# A nanobody against a CHC2-type zinc finger

The target is a protein from Polynucleobacter asymbioticus that contains a CHC2-type zinc finger domain.

Target sequence: MMIEDKLPSVEAYFQSQRVKLFGDGVWRSAYCHFHYDKKLERMMRINMKKGQFFCFQCGVEGKDFIQYHEKRYGLSFVKAVKRLGAWKADK

Starting nanobody (VHH): QVQLQESGGGLVQAGGSLRLSCVASGRTISNDIMVWFRQAPGKERKFVAAIFNSGTAYAESVKGRFTISRDNAKNTVHLQMNSLKPEDTAVYYCHSKLLLSKEEYWGKGTQVTVSS

Structure prediction before any mutation:
Amino acid sequence: MMIEDKLPSVEAYFQSQRVKLFGDGVWRSAYCHFHYDKKLERMMRINMKKGQFFCFQCGVEGKDFIQYHEKRYGLSFVKAVKRLGAWKADK
Amino acid sequence: QVQLQESGGGLVQAGGSLRLSCVASGRTISNDIMVWFRQAPGKERKFVAAIFNSGTAYAESVKGRFTISRDNAKNTVHLQMNSLKPEDTAVYYCHSKLLLSKEEYWGKGTQVTVSS
């Protein structure tokens, strides 16, 4: 089962992924790592509450940073949560 | 029924300006991601500019020349296009999408032709 208390903060998660967050509002901008961008435009927007994200250019989106992790590394939900250190086996 | 209607296209000489409008009906677009795309003959549809509550974004080829804006009272998005070049010739499409929804809507497009 997932244990929310063991999830990193949104800021800590994206720092761990080397995703630099720009700006100071609830929606931050970032470079998108889901498509190639020769011009290095900050097309991604990330919400600081749970890590909701979308990219203006390629259209990738998710409701939280767990889905970011799933899509970034091709993981199931359970595997993503395990790698984030927030999965507890029965017992 | 949701509809997006573009207007403001036309023929203009290089260096000129046009202002495109996209009027939405059937839903309020104030929380949508609103995007202008364009499609030149024989080419894929390409991102031009977007506006969302978090701010705006532009394709590099239009930065400094194009400005996207939104008038929520009129449920309308605009694209101000200055210093137009022949390379800007395309059909311009308005697109709306609400985040984490499978619904998206496209306008029928408006032709912009920039002559040298």
């Amino acid at each position: 089962m997932m244990i929310e208390d063991k999830l990193p903060s949104v800021e800590a998660y994206f720092q761990s992924q080397r995703v630099k967050l720009f700006g100071d509002g609830v929606w931050r901008s970032a470079y998108c790592h889901f498509h190639y961008d020769k011009k290095l435009e900050r097309m991604m927007r990330i919400n600081m509450k749970k890590g909701q994200f979308f990219c203006f250019q390629c259209g990738v989106e998710g409701k939280d940073f767990i889905q970011y992790h799933e899509k970034r590394y091709g993981l199931s939900f359970v595997k993503a949560v395990k790698r984030l250190g927030a999965w507890k086996a029965d017992k | 029924q949701v509809q997006l209607q573009e207007s403001g296209g036309g023929l203009v000489q290089a260096g000129g300006s046009l202002r495109l409008s996209c009027v939405a009906s059937g839903r309020t677009i104030s929380n949508d991601i609103m995007v202008w795309f364009r499609q030149a003959p024989g080419k894929e549809r390409k991102f031009v500019a977007a506006i969302f509550n978090s701010g705006t974004a532009y394709a590099e080829s239009v930065k400094g020349r194009f400005t996207i804006s939104r008038d929520n009272a009129k449920n309308t998005v605009h694209l101000q296009m200055n210093s137009l070049k022949p390379e800007d010739t395309a059909v311009y499409y308005c697109h709306s999408k609400l985040l984490l929804s499978k619904e998206e809507y496209w306008g029928k497009g408006t032709q912009v032709t920039v002559s040298s």

The site combines strand residues of the target (W27, R45, Q52, F53, F54, E61, G62) with loop residues (E41, M43, F56, Q57, K63), placing aromatic rings alongside charged groups. Numbering runs sequentially along each chain, with no antibody scheme. All structures and binding effects here are computed, not measured. Each mutant is made from, and compared with, the best design so far, called the current lead.

## 1. K97Y

The K97Y substitution in CDR3 is predicted to destabilize the complex. In the starting design, the binder's K97 forms a salt bridge with target E61. Tyrosine cannot supply that positive charge, a likely reason why the mutant has no well-defined binding mode.

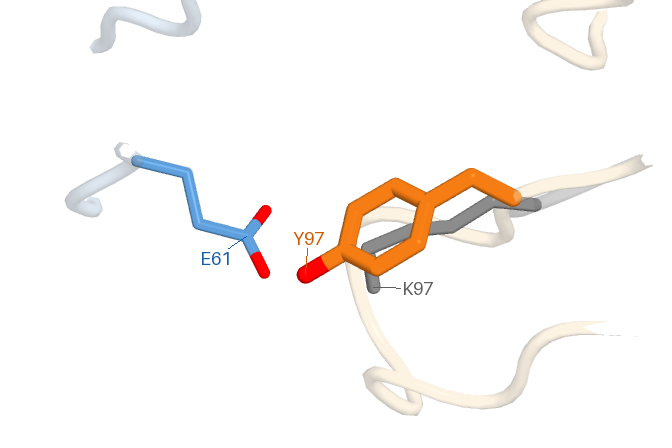
K97Y laid onto the earlier pose near target E61, with the old side chain gray, the new one orange and target residues blue. These views use one predicted model apiece and draw its polar contacts as dashes; the description keeps to bonds found in a majority of the models.

## 2. N53D

N53D, in CDR2, is predicted to stabilize the complex and becomes the current lead. Neither asparagine nor aspartate makes a persistent contact with the target, so the contacts do not explain the gain. The added negative charge may act at a distance or influence the loop's shape.

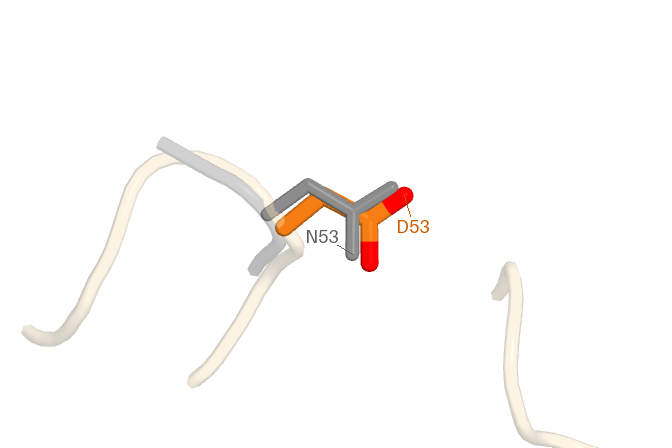
N53D, with no target residue close enough to be drawn.

## 3. L99M

With L99M in CDR3, the predicted stability of the complex is essentially unchanged, and leucine stays. It lies against target W27, Q52, F54 and E61, and methionine keeps all but the E61 contact. A flexible hydrophobic chain can apparently cover the same aromatic surface.

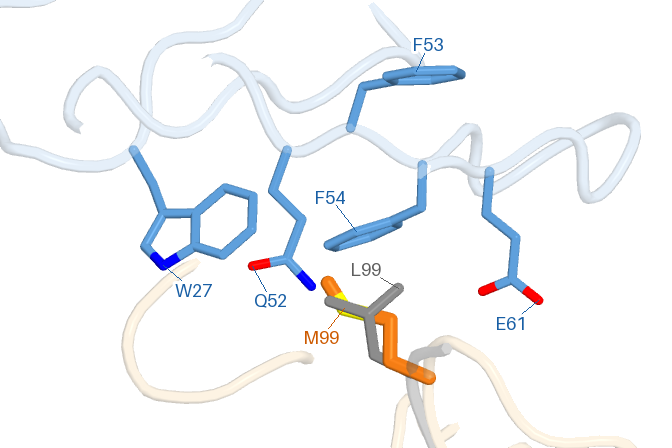
L99M with target W27, Q52, F53, F54 and E61.

## 4. K97L

K97L is predicted to destabilize the complex severely. Leucine offers hydrocarbon like the stem of lysine, but no amino group to pair with target E61, and no reliable pose emerges. As with tyrosine, losing the salt bridge is the probable cause.

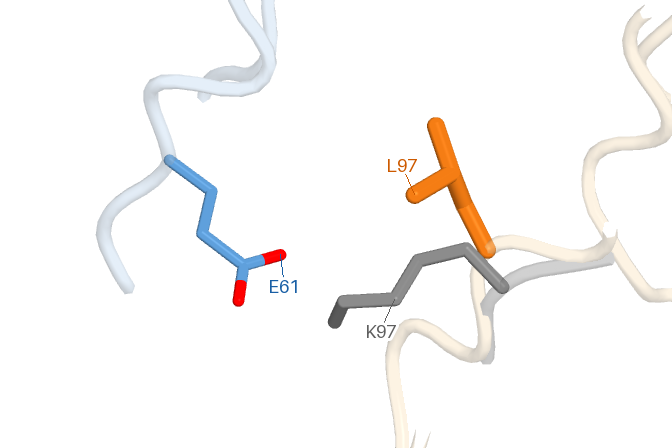
K97L laid onto the earlier pose, with target E61.

## 5. L100F

The CDR3 substitution L100F makes little difference to predicted stability and is not kept. The binder's L100 rests on target Q52, E61, G62 and K63 and makes a backbone hydrogen bond to E61. Phenylalanine preserves this bond and most of the packing, though it no longer packs against E61, and binder L99 loses touch with target W27. There seems to be room for a ring, but no benefit from it.

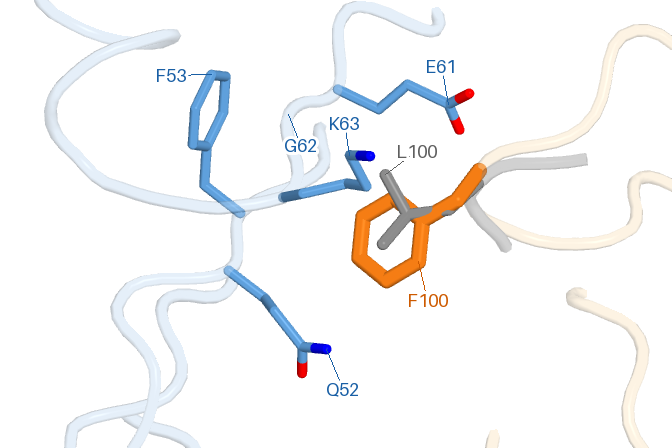
L100F with target Q52, F53, E61, G62 and K63.

## 6. I33W

In CDR1, I33W is predicted to destabilize the complex. The binder's isoleucine sits against the rings of target F54 and F56, whereas the tryptophan mutant cannot be placed with confidence. The indole is probably too bulky for a space that a compact aliphatic group already fills.

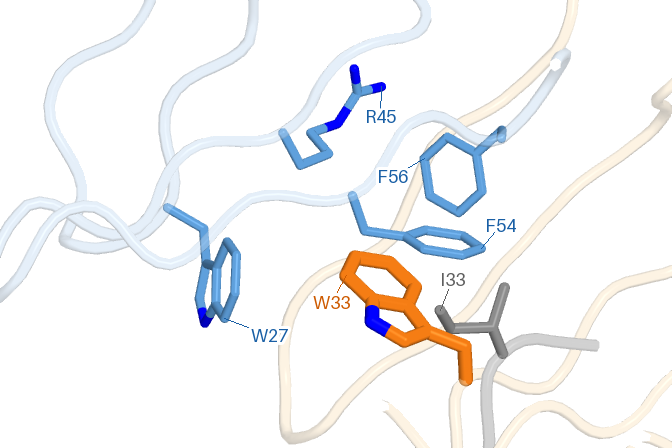
I33W with target W27, R45, F54 and F56.

## 7. F52I

Changing CDR2 by F52I is predicted to destabilize the complex. The binder's F52 spans target W27, F54 and F56, and with isoleucine the pose becomes uncertain. Hydrophobicity alone seems insufficient here, since a short, branched chain lacks the reach and flat face of a ring.

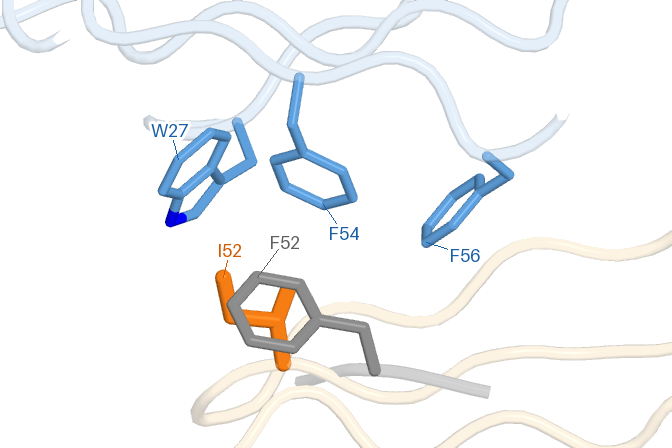
F52I with target W27, F54 and F56.

## 8. A57G

A57G, also in CDR2, is predicted to stabilize the complex, and the current lead becomes N53D/A57G. The binder's alanine packs against target F56, while glycine only grazes F56 and target R45. Since less packing gives a better result, the methyl group may have been crowding the interface, or glycine may allow a more comfortable backbone conformation.

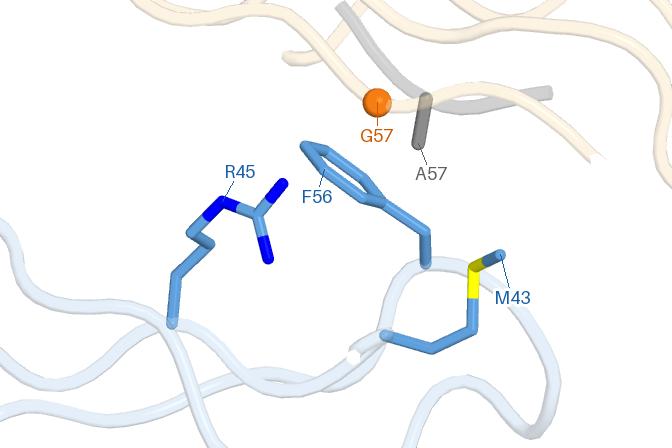
A57G with target M43, R45 and F56.

## 9. L100Y

A large destabilization of the complex is predicted for L100Y. Leucine's packing along target Q52 and E61 to K63, and its backbone hydrogen bond, give way to an unresolved binding mode. Phenylalanine was tolerated in an earlier lead, which points to the hydroxyl: it may clash, or be buried without a hydrogen-bonding partner.

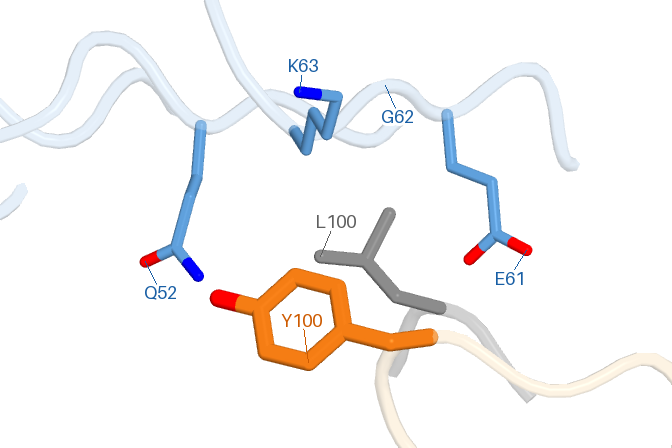
L100Y laid onto the earlier pose, with target Q52, E61, G62 and K63.

## 10. G57K

G57K is predicted to destabilize the complex strongly. Where the binder's glycine just brushes target R45 and F56, lysine brings a long chain and a positive charge, and no convincing pose remains. Crowding would fit the preference for glycine over alanine, and repulsion from target R45 could add to it.

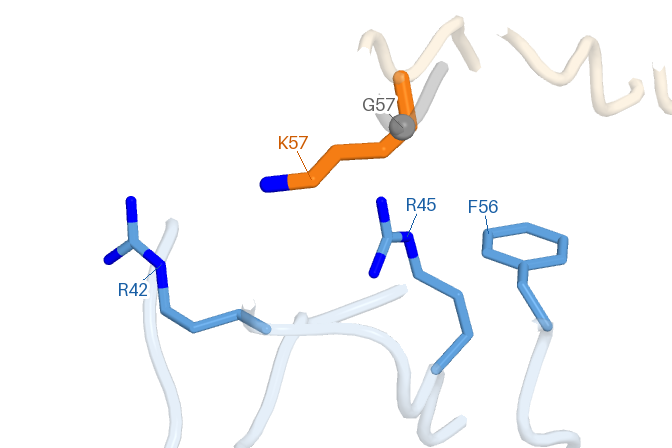
G57K with target R42, R45 and F56.

## 11. Y58K

Predicted stability holds about level with Y58K in CDR2, so the current lead stands. The binder's tyrosine only skims target E41 and M43, and lysine makes no lasting contact. Elsewhere, binder framework residues R45 and F47 gain backbone hydrogen bonds to target Q57, and binder F52 reaches target R45. Meanwhile binder L99 loses target W27 and binder L100 loses target Q52, so the gains and losses may cancel.

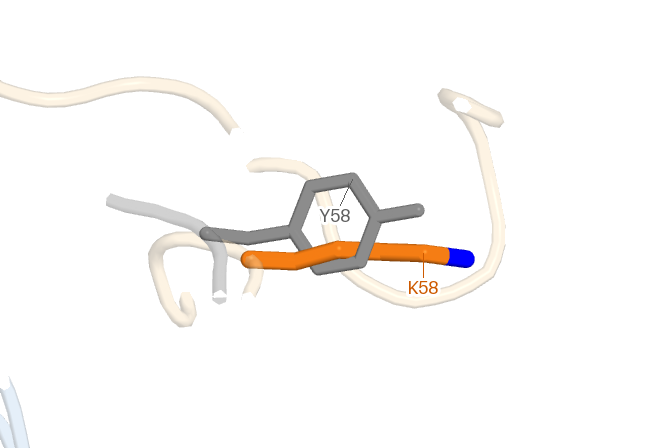
Y58K, with no target residue near enough to be drawn.

## 12. F52M

F52M is predicted to destabilize the complex markedly. Of the binder phenylalanine's partners, methionine retains target W27 but gives up F54 and F56. Other contacts loosen too: binder E60 loses its backbone hydrogen bond to target E41, and binder L99 and L100 lose target W27 and Q52, respectively. A new hydrogen bond from binder S54 to target W27, and packing of binder L99 on target E61, do not make up the difference. Together with F52I, this suggests that the position needs its aromatic ring.

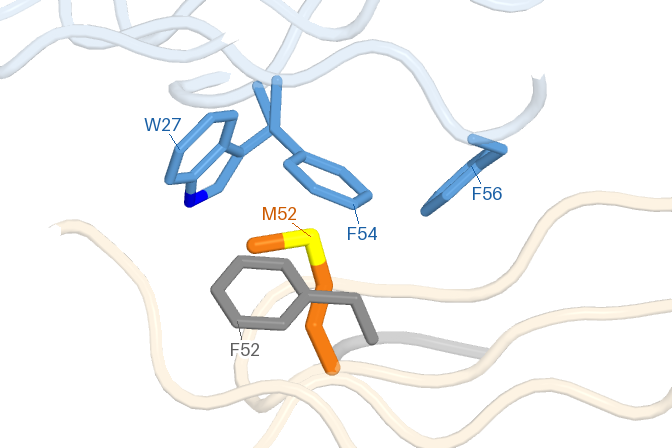
F52M with target W27, F54 and F56.

## 13. L99I

Although L99I only swaps isomers, it is predicted to destabilize the complex sharply. The binder's leucine lies on target W27 and F54 in the current lead, but the isoleucine mutant finds no dependable pose. Leucine and the tolerated methionine are both unbranched at the beta carbon, so branching next to the backbone may spoil the fit or the shape of CDR3.

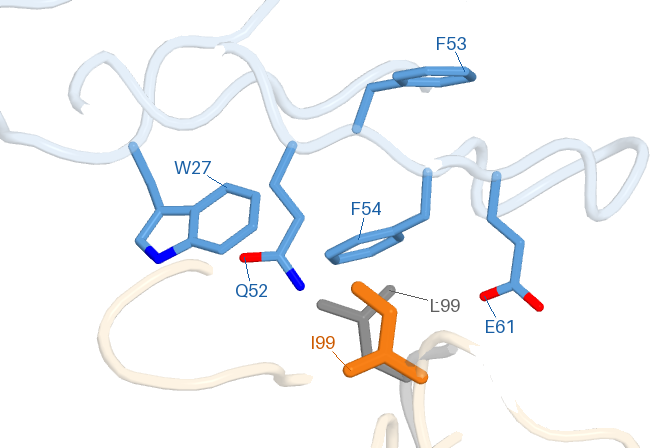
L99I with target W27, Q52, F53, F54 and E61.

## 14. K97E

The charge reversal K97E is predicted to destabilize the complex. The salt bridge to target E61 disappears, and the nanobody adopts a different pose in which its E97 pairs with target R45. Repulsion from E61 plausibly drives the move, and the new ion pair does not appear to compensate for the original arrangement.

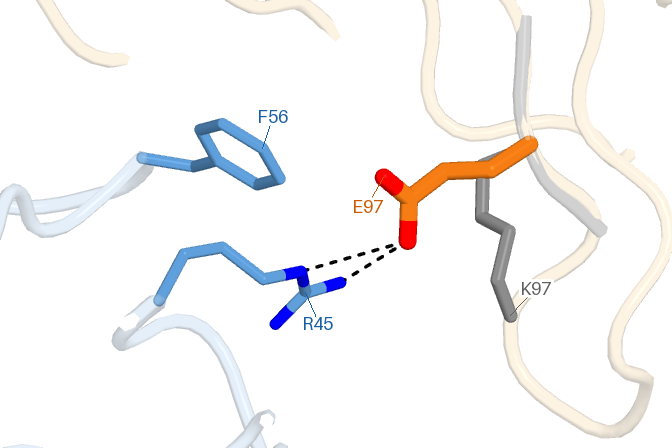
K97E with target R45 and F56, the old binder laid onto the new pose.

## 15. Y58L

For Y58L, the prediction is a destabilized complex. Leucine makes the same glancing contact with target E41 and M43 as tyrosine, and binder L99 even gains packing against target Q52 and E61. These contacts do not account for the loss. Since lysine was tolerated, this peripheral position may prefer a side chain with a polar tip.

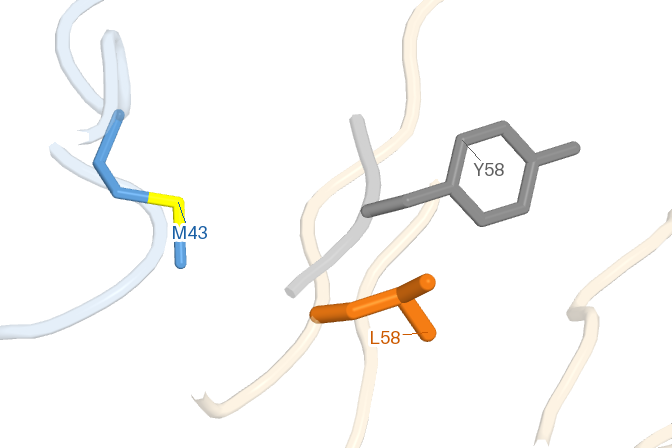
Y58L with target M43.

## 16. S54G

S54G, in CDR2, is predicted to stabilize the complex substantially and is carried forward. In the current lead the binder's serine has no consistent target contact, and glycine only lightly touches target W27. The larger change is at target Q57, which gains packing from binder F37 and backbone hydrogen bonds with binder R45 and F47. A more flexible CDR2 may let the framework settle against the target. However, those hydrogen bonds also appeared with Y58K without a net benefit, so they are unlikely to be the whole explanation.

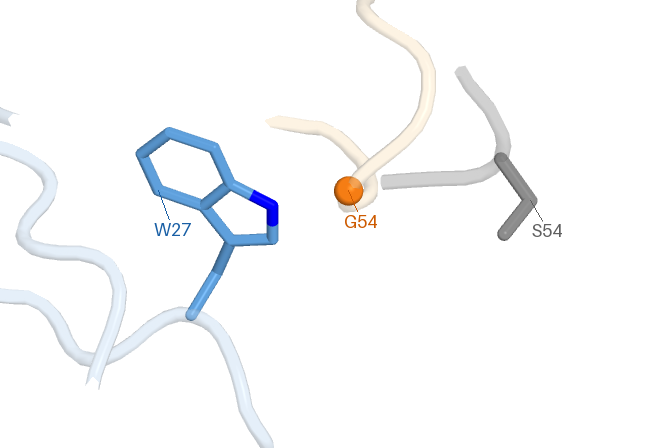
S54G with target W27, the old binder laid onto the new pose.

## The final design

The best design is N53D/S54G/A57G, with all its substitutions in CDR2. It is predicted to form a much more stable complex than the starting nanobody, and its interface is modelled with confidence.

Final sequence: QVQLQESGGGLVQAGGSLRLSCVASGRTISNDIMVWFRQAPGKERKFVAAIFDGGTGYAESVKGRFTISRDNAKNTVHLQMNSLKPEDTAVYYCHSKLLLSKEEYWGKGTQVTVSS

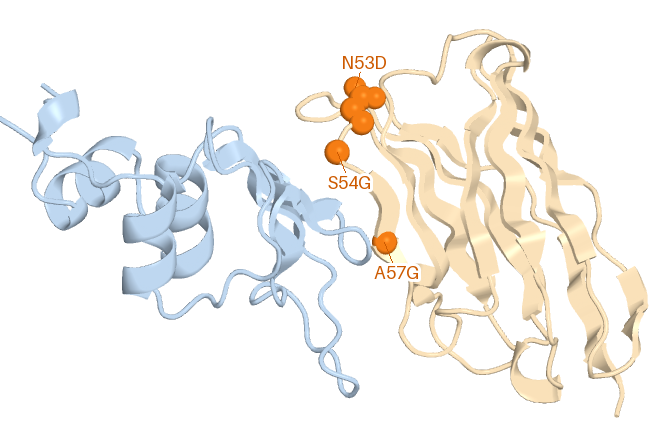
The whole final complex, with the target pale blue, the binder pale orange and the side chains that differ from the start as orange spheres.

## What this target wants from a binder

The predictions favor a close-fitting hydrophobic cover for target W27, F54 and F56. On the binder, that means an aromatic ring at 52, a compact isoleucine at 33, and leucine or methionine at 99. Beside this patch, they favor lysine at binder 97 to pair with target E61, and leucine or phenylalanine at binder 100, whose backbone bonds to the same glutamate.

Other modelled contacts were not tested by substitution. Binder F47 and A50 add packing on target F56, binder F37, R45 and F47 engage target Q57, and binder T56 and E60 make backbone hydrogen bonds to target R45 and E41, respectively.

The predicted gains come from binder positions with little direct contact: aspartate at 53 and glycine at 54 and 57. The predictions argue against replacing binder K97 with a neutral or acidic residue, and against tryptophan at 33, aliphatic chains at 52, lysine at 57, leucine at 58, beta-branching at 99 and tyrosine at 100. Overall, they favor keeping the hydrophobic core and its neighboring salt bridge while trimming the CDR2 side chains around them.